# Interface variants of a minibinder against orotate phosphoribosyltransferase

The target is a bacterial orotate phosphoribosyltransferase.

Target sequence: MDRTIELLKKSDALLDGHFLLSSSKHTRKYIQCAKLIENPVYCQEVAEKIAQRVKEAGIKVDLCVGPAMGGIIIAYEVARALGVKAIFTERVDNIMTLRRGFDIKEGTNVIIVEDVITTGKSSFETVDVVKKYGAKVNALTSIVNRSSVDEINGFKVLSATKLEIETFDPDKLPEDLKDTPAVKPGSRK

Starting minibinder sequence: DAERRRQIERTRARIAFLEYLYIAKREEAAGAPFDYMEALRVFNRLFAPFEDEDEQDIEFILLPALLSPAQFEEAYRREMARNRRLLARLLQ

Predicted complex (target, then binder):
């Protein structure tokens, strides 16, 4: 078994059940990477795996940037493994923004570090921020890559693990899900 | 009620985003580059009212943007039909 998948299960970060998404699709699995990240030993282990993949790909890194909230801690641990600094972006009025007095020098080699990448939405909003400082993003990285691809919009995606999660339309549910109540996943509003 | 109204607005936003993608994917099929960053800006504008929803859940709405034009046509028909049926049920 993939070690990262094992850690996700041991930490209860990978949930099995019947989940109803706001898209009205159903799924068998749901990921809450915060449950893995809350264990510093597990978080350090997956961060080292990410750093290993970055090094093996020959990617230059001067700075790790993690979009808040999910990227803050994991970006820090990946930066530790690579021997570089970590900073984070955050949304201000739904616009991804660099605050806290953080700076990015022109020409800096950046990787984006997230807990989960599906479409790369947060990552690409962060790419836009990094580019405004004249810096370069050399890869997107995560604990989990939920897409079916290793490259999105021209950017390589390097992750500790890949986990494709199947979704179902309500009128085409598998037999085992038809008789199980669906629950909405645990968002905090 | 407020929850039903929120569901209606979310479904309308999904339909609007699919309509945007339809045009962009037709242009891509005709040889224009697909501007993923513009698609993200459109997505963010349409789904700003739902920013406190589960991020994983919201990102499933964006997934069709990753499809090639050929793959998109089938997904578009399926997703649009599903969302129009959902909207009709919510409005009755």
């Amino acid at each position: 078994m993939d070690r990262t998948i094992e850690l996700l299960k041991k930490s209860d970060a990978l949930l099995d059940g019947h989940f109803l998404l706001s898209s009205s699709k159903h799924t068998r699995k749901y990921i809450q990477c915060a449950k893995l990240i809350e264990n510093p030993v597990y978080c350090q282990e997956v961060a080292e795996k990410i750093a290993q993949r970055v090094k093996e790909a020959g990617i230059k890194v001067d700075l790790c940037v993690g979009p808040a909230m999910g990227g803050i801690i994991i970006a820090y641990e990946v930066a530790r493994a690579l021997g570089v600094k970590a900073i984070f972006t955050e949304r201000v009025d739904n616009i991804m923004t660099l605050r806290r007095g953080f700076d990015i020098k022109e020409g800096t080699n950046v990787i984006i570090v997230e807990d989960v990448i599906t479409t790369g939405k947060s990552s690409f909003e962060t790419v836009d921020v990094v580019k405004k400082y004249g810096a370069k993003v050399n890869a997107l990285t995560s604990i989990v890559n939920r897409s079916s691809v290793d490259e999105i919009n021209g950017f390589k995606v390097l992750s500790a693990t890949k986990l494709e999660i199947e979704t179902f339309d309500p009128d085409k549910l598998p037999e085992d899900l038809k008789d199980t109540p669906a629950v909405k996943p645990g968002s905090r509003k | 009620d407020a929850e039903r109204r929120r569901q209606i607005e979310r479904t309308r936003a999904r339909i609007a985003f699919l309509e945007y993608l339809y045009i962009a994917k037709r242009e891509e099929a005709a040889g224009a580059p697909f501007d993923y960053m513009e698609a993200l800006r459109v997505f963010n504008r349409l789904f700003a009212p739902f920013e406190d929803e589960d991020e994983q859940d919201i990102e499933f709405i964006l997934l069709p943007a990753l499809l090639s034009p050929a793959q998109f046509e089938e997904a578009y028909r399926r997703e649009m039909a599903r969302n129009r049926r959902l909207l009709a049920r919510l409005l009755q």

All structures here are computed, and every effect on binding is a prediction drawn from them rather than a measurement.

## Helices 2 and 3 at the target's T119 loop and adjoining helix

The first variant carries Y36->N in binder helix 2, where the tyrosine hydrogen-bonds to the backbone of target T119 and lies against target F124 and N153. In a word, the prediction is worse. The model cannot place this variant on the target with confidence. Asparagine is probably too short to span the same sites, and the starting sequence remains the working design.

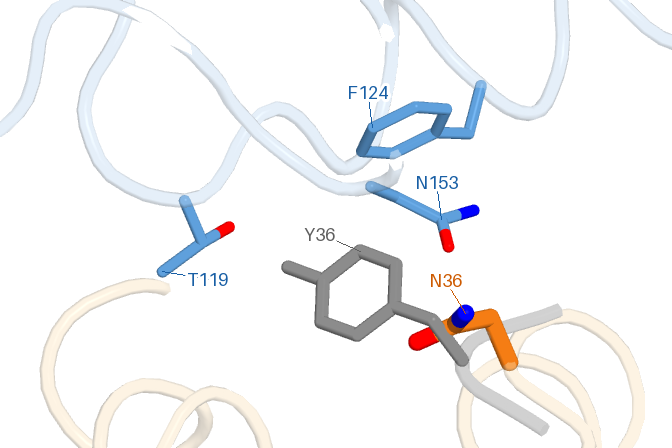
Binder Y36->N near target T119, F124 and N153, with the old side chain in gray, the new one in orange and target residues in blue. These views use one predicted model apiece and draw its polar contacts as dashes; the description keeps to bonds found in a majority of the models.

In helix 3, L62->R replaces a leucine that rests against target T119 and K121. Predicted affinity after this mutation turns out lower. No reliable binding arrangement emerges, possibly because a nonpolar contact gives way to a long, positively charged side chain beside the target lysine.

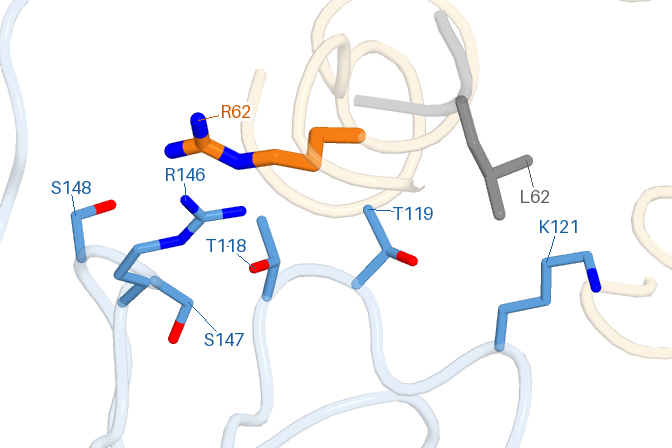
Binder L62->R, overlaid on the earlier design's pose, with target T118, T119, K121 and R146.

N44->Y alters a helix 2 asparagine that hydrogen-bonds to target K121 and E125. The computed call is weaker binding than in the working design. The position of the binder becomes uncertain, which suggests that a bulky ring cannot stand in for a small amide at this charged site.

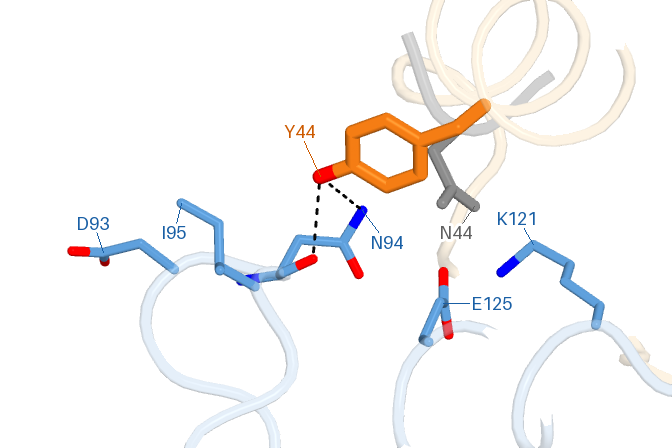
Binder N44->Y with target N94, K121 and E125.

## The start of helix 3 and the middle of helix 2

E59->D shortens a helix 3 glutamate that touches target T118 and K121. The predicted effect is best summed up as neutral. The aspartate stays against T118 and hydrogen-bonds to target T119, while the K121 contact and the packing of binder Q56 against target R146 disappear. These gains and losses may cancel, and E59 is retained.

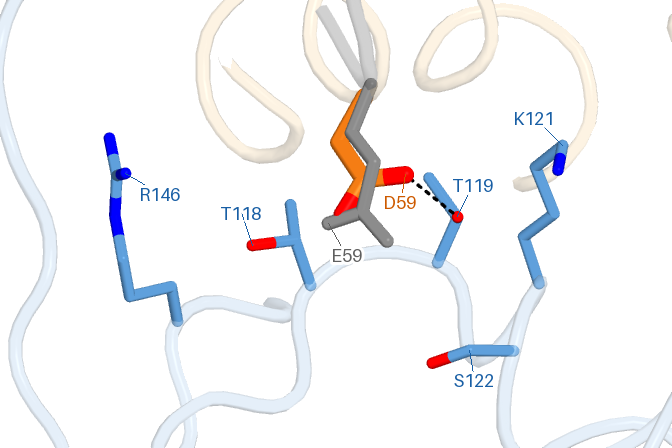
Binder E59->D with target T118, T119, K121 and R146.

Q56->I, also in helix 3, removes a glutamine that lies against target Y30 and R146 and hydrogen-bonds to both R146 and the backbone of target I31. Modelled affinity comes out about the same. The isoleucine only grazes R146, while binder E51 gains a hydrogen bond to target N94. The contacts do not readily explain why so much can be lost at no clear cost. The working design keeps Q56.

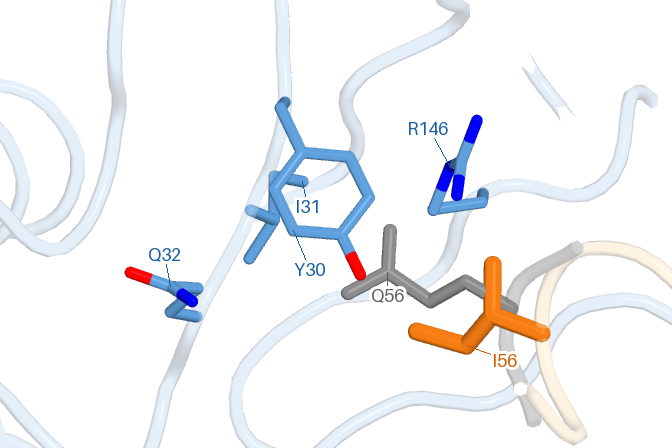
Binder Q56->I with target Y30, I31 and R146.

E59->S puts a small hydroxyl side chain in place of the glutamate that meets target T118 and K121. Relative to the working design, binding is predicted to be essentially unchanged. Serine makes only marginal contact with target T118 and T119, and binder Q56 again loses its packing against target R146. Neither length nor charge appears essential at position 59 in this background, and the mutation is not adopted.

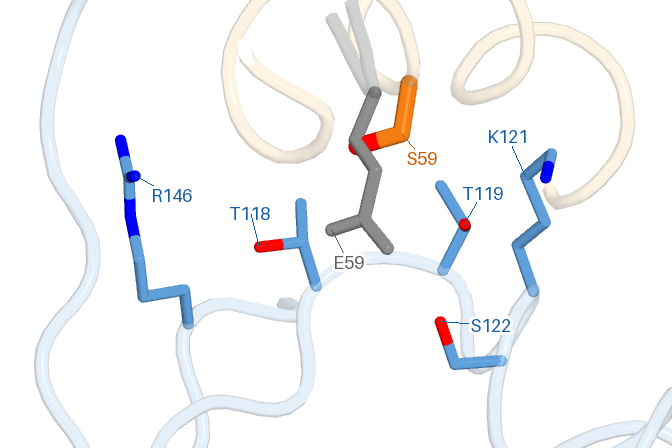
Binder E59->S with target T118, T119, K121 and R146.

In helix 2, L40->E introduces an acid where leucine sits against target K121 and F124. The one-word prediction is worse. The model finds no dependable placement for the binder. Although a lysine is nearby, the site probably favors nonpolar packing against its carbon chain and the phenylalanine ring, where a carboxylate would be costly to bury.

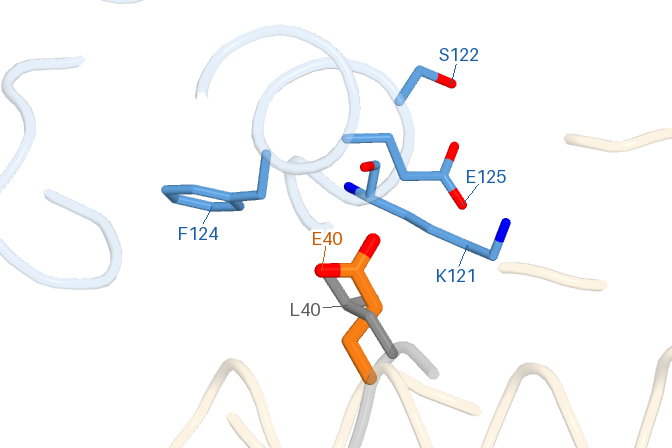
Binder L40->E with target K121, F124 and E125.

D57->Y replaces a helix 3 aspartate that contacts target L21 and S22, with hydrogen bonds to the serine's side chain and backbone. Computed affinity turns out much the same. The tyrosine still touches both residues and reaches target K184 and P185, but the hydrogen bonds are gone. Binder L40 also loses contact with target F124, and binder L62 with target K121. The added surface may merely offset these losses, and D57 stays.

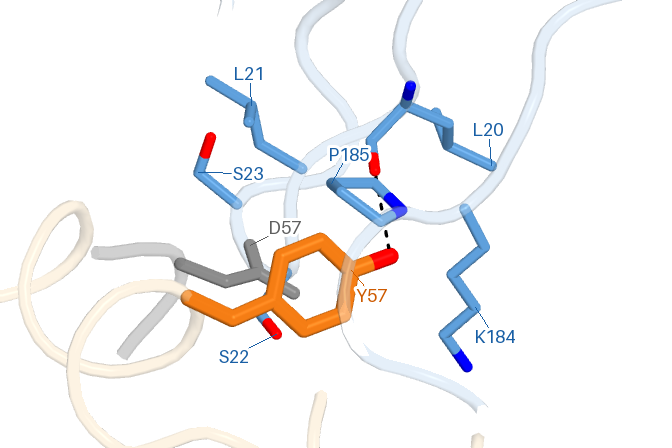
Binder D57->Y with target L21, S22, K184 and P185.

## Helix 4, helix 3 and the loop after helix 2

R82->F changes a helix 4 arginine that hydrogen-bonds to the backbone of target S23 and forms a salt bridge with target D169, but also lies against the like-charged target K25. The computed call is stronger binding than in the working design. The phenylalanine settles against target S24, K25 and P170. Elsewhere, binder E79 is no longer close to the like-charged D169, binder L66 moves from target T119 to I152, and binder Q56 stops packing against target R146. Reduced repulsion and new ring packing plausibly outweigh the lost polar bonds. F82 enters the working design.

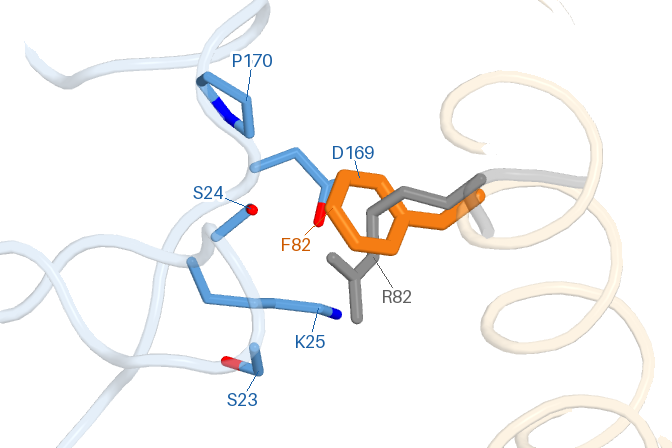
Binder R82->F with target S23, S24, K25, D169 and P170.

On this background, L62->D places a short acid in helix 3 where leucine touches target T119 and K121. Put in a word, the modelled result is worse. The aspartate makes no lasting contact with the target. Binder E59 loses its packing against target T118 and its hydrogen bonds to T119, although binder L66 picks up target V149. Since both charges fare poorly at position 62, the leucine's nonpolar surface is probably what matters.

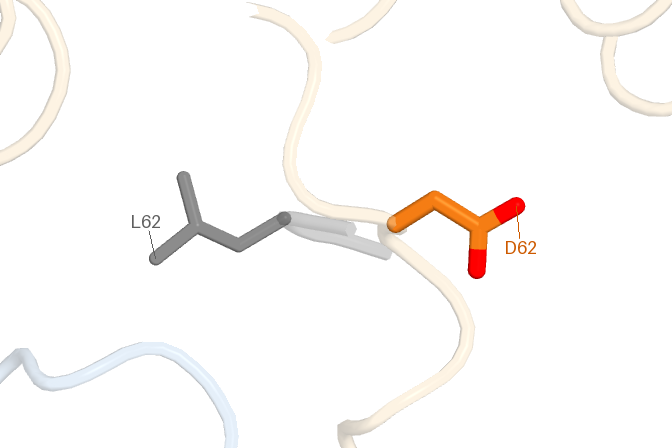
Binder L62->D, with the old binder overlaid on the new pose and no target residue near enough to be drawn.

E55->D shortens a glutamate in the loop before helix 3, which in the working design forms a salt bridge with target R91. Predicted affinity following the mutation is higher. The aspartate has no consistent target partner in this model, while binder F60 gains contact with target T118. The local contacts do not explain the improvement, though a shorter side chain might let the loop and helix seat differently. D55 is carried forward alongside F82.

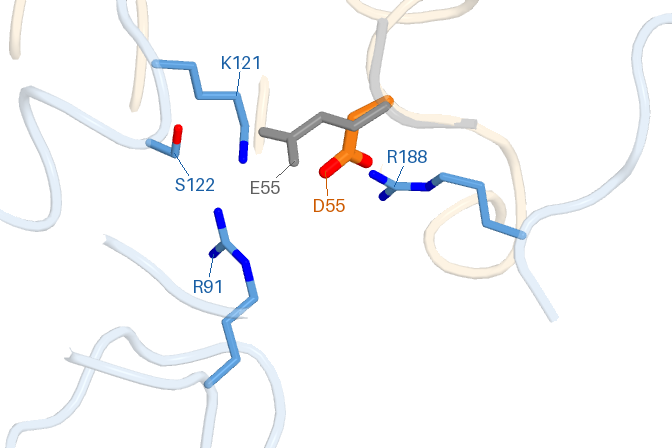
Binder E55->D with target R91, K121, S122 and R188.

In helix 4, E79->W substitutes a large aromatic residue for the glutamate that forms a salt bridge with target K25. Relative to the working design, binding is predicted to be far weaker. The tryptophan lies against target S23 and K25 but cannot pair with the lysine's charge. Binder F82 loses its contact with K25, binder R10 its hydrogen bond to the backbone of target S22, and binder L40 its contact with target F124. Lost charge pairing and added bulk probably both contribute.

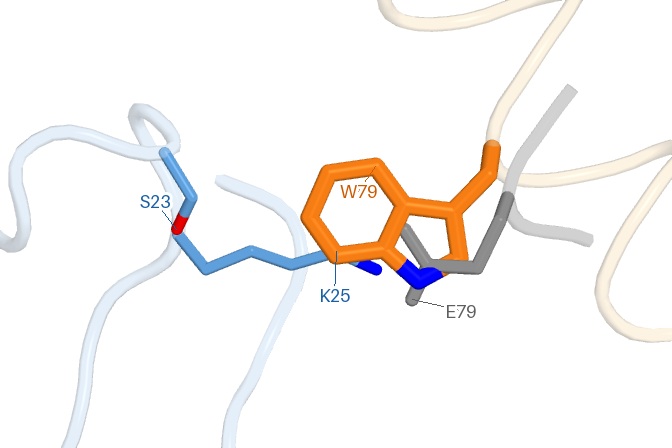
Binder E79->W with target S23 and K25.

## The target surface around T119, F124 and I152

Y36->P replaces the helix 2 tyrosine, which now touches target I152 as well as F124 and N153 and still hydrogen-bonds to the backbone of target T119. The prediction, in short, is worse. Proline retains only the N153 contact. Binder L62 gains contact with target K121, but binder L40, E51 and L66 lose interactions with target F124, N94 and I152, respectively. As with asparagine, the likely cause is the missing reach of the ring and its hydroxyl.

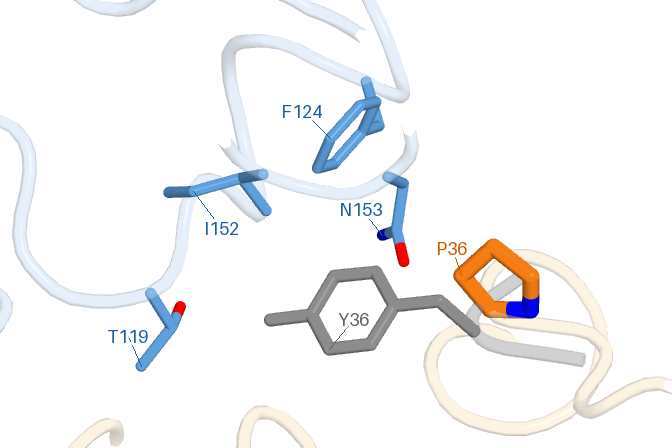
Binder Y36->P with target T119, F124, I152 and N153.

One turn along the same helix, L40->I exchanges the leucine against target K121 and F124 for its beta-branched isomer. Modelled affinity turns out higher. Isoleucine keeps both partners and adds target E125, and binder L62 gains contact with K121. Read together with the glutamate variant, this suggests a site that prefers a nonpolar side chain and is sensitive to its shape. I40 joins the working design.

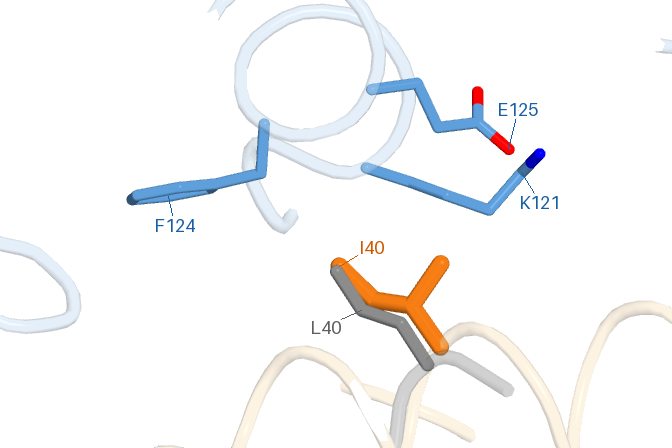
Binder L40->I with target K121, F124 and E125.

L63->E brings a charge to a helix 3 position where leucine rests against target T118 and T119. The computed call is no clear change from the working design. The glutamate only brushes target T119 and S148, while binder E59 gains contact with target K121 and binder F60 loses target I165. The leucine's packing seems dispensable, but the mutation offers no advantage and is not kept.

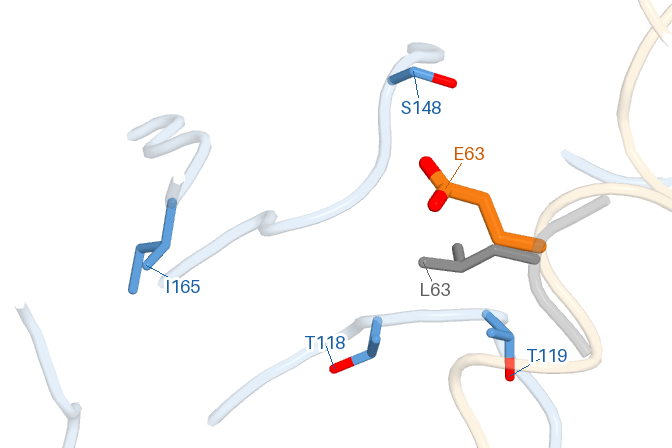
Binder L63->E with target T118, T119, S148 and I165.

L66->P alters a helix 3 leucine that contacts target I152. Summed up in a word, the predicted effect is worse. The binder shifts on the target, bringing the proline against target V149 and binder R10 against target S22. Binder E59 loses both its packing and its hydrogen bonds with target T119. Proline restricts the backbone and lacks an amide hydrogen, so it may distort this end of the helix.

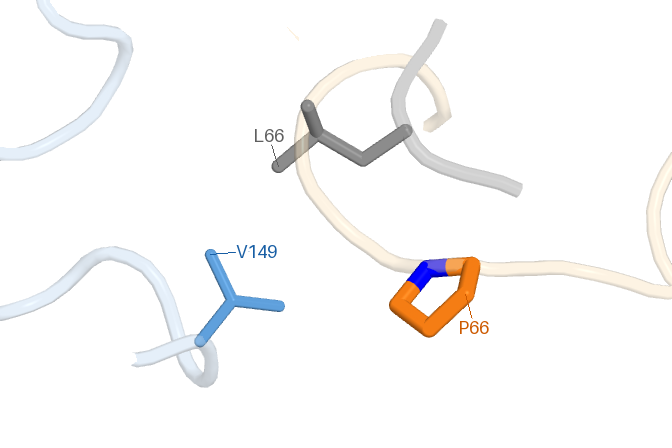
Binder L66->P with target V149, the old binder overlaid on the new pose.

## The whole interface

The best design of the series combines L40->I, E55->D and R82->F. It is predicted to bind far better than the starting sequence, and its interface is modelled with confidence.

Final sequence: DAERRRQIERTRARIAFLEYLYIAKREEAAGAPFDYMEAIRVFNRLFAPFEDEDDQDIEFILLPALLSPAQFEEAYRREMAFNRRLLARLLQ

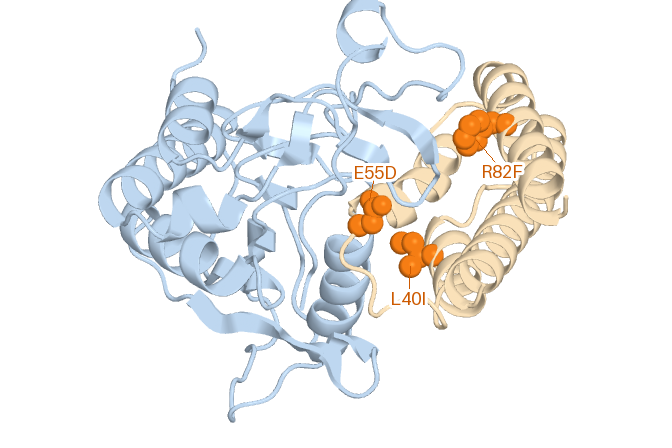
The final complex, with the target in pale blue, the binder in pale orange and the side chains from L40->I, E55->D and R82->F as orange spheres.

The predictions favor a binder that covers target T119, K121 and F124 with largely nonpolar side chains, supported by well-placed hydrogen bonds. On the binder, this means a tyrosine at 36 that reaches the T119 backbone, an aliphatic residue at 40, where isoleucine outranks leucine, and a leucine at 62. A small amide at 44 suits target K121 and E125, and a leucine at 66 suits target I152.

Around target K25, the models favor an acid at binder position 79 to pair with the lysine and an uncharged ring at 82 to lie against it. In the binder loop, aspartate is preferred to glutamate at 55. It hydrogen-bonds to target S22 in the final model, although that bond is not seen when the mutation is introduced. Binder positions 56, 57, 59 and 63 touch the target yet accept the tested substitutions with little predicted change, so a contact alone does not show that a residue is needed.

The changes to avoid, according to these predictions, are an acid at binder position 40, either charge at 62, a small residue at 36, proline at 66, and bulky aromatics in place of the polar residues at 44 and, above all, 79.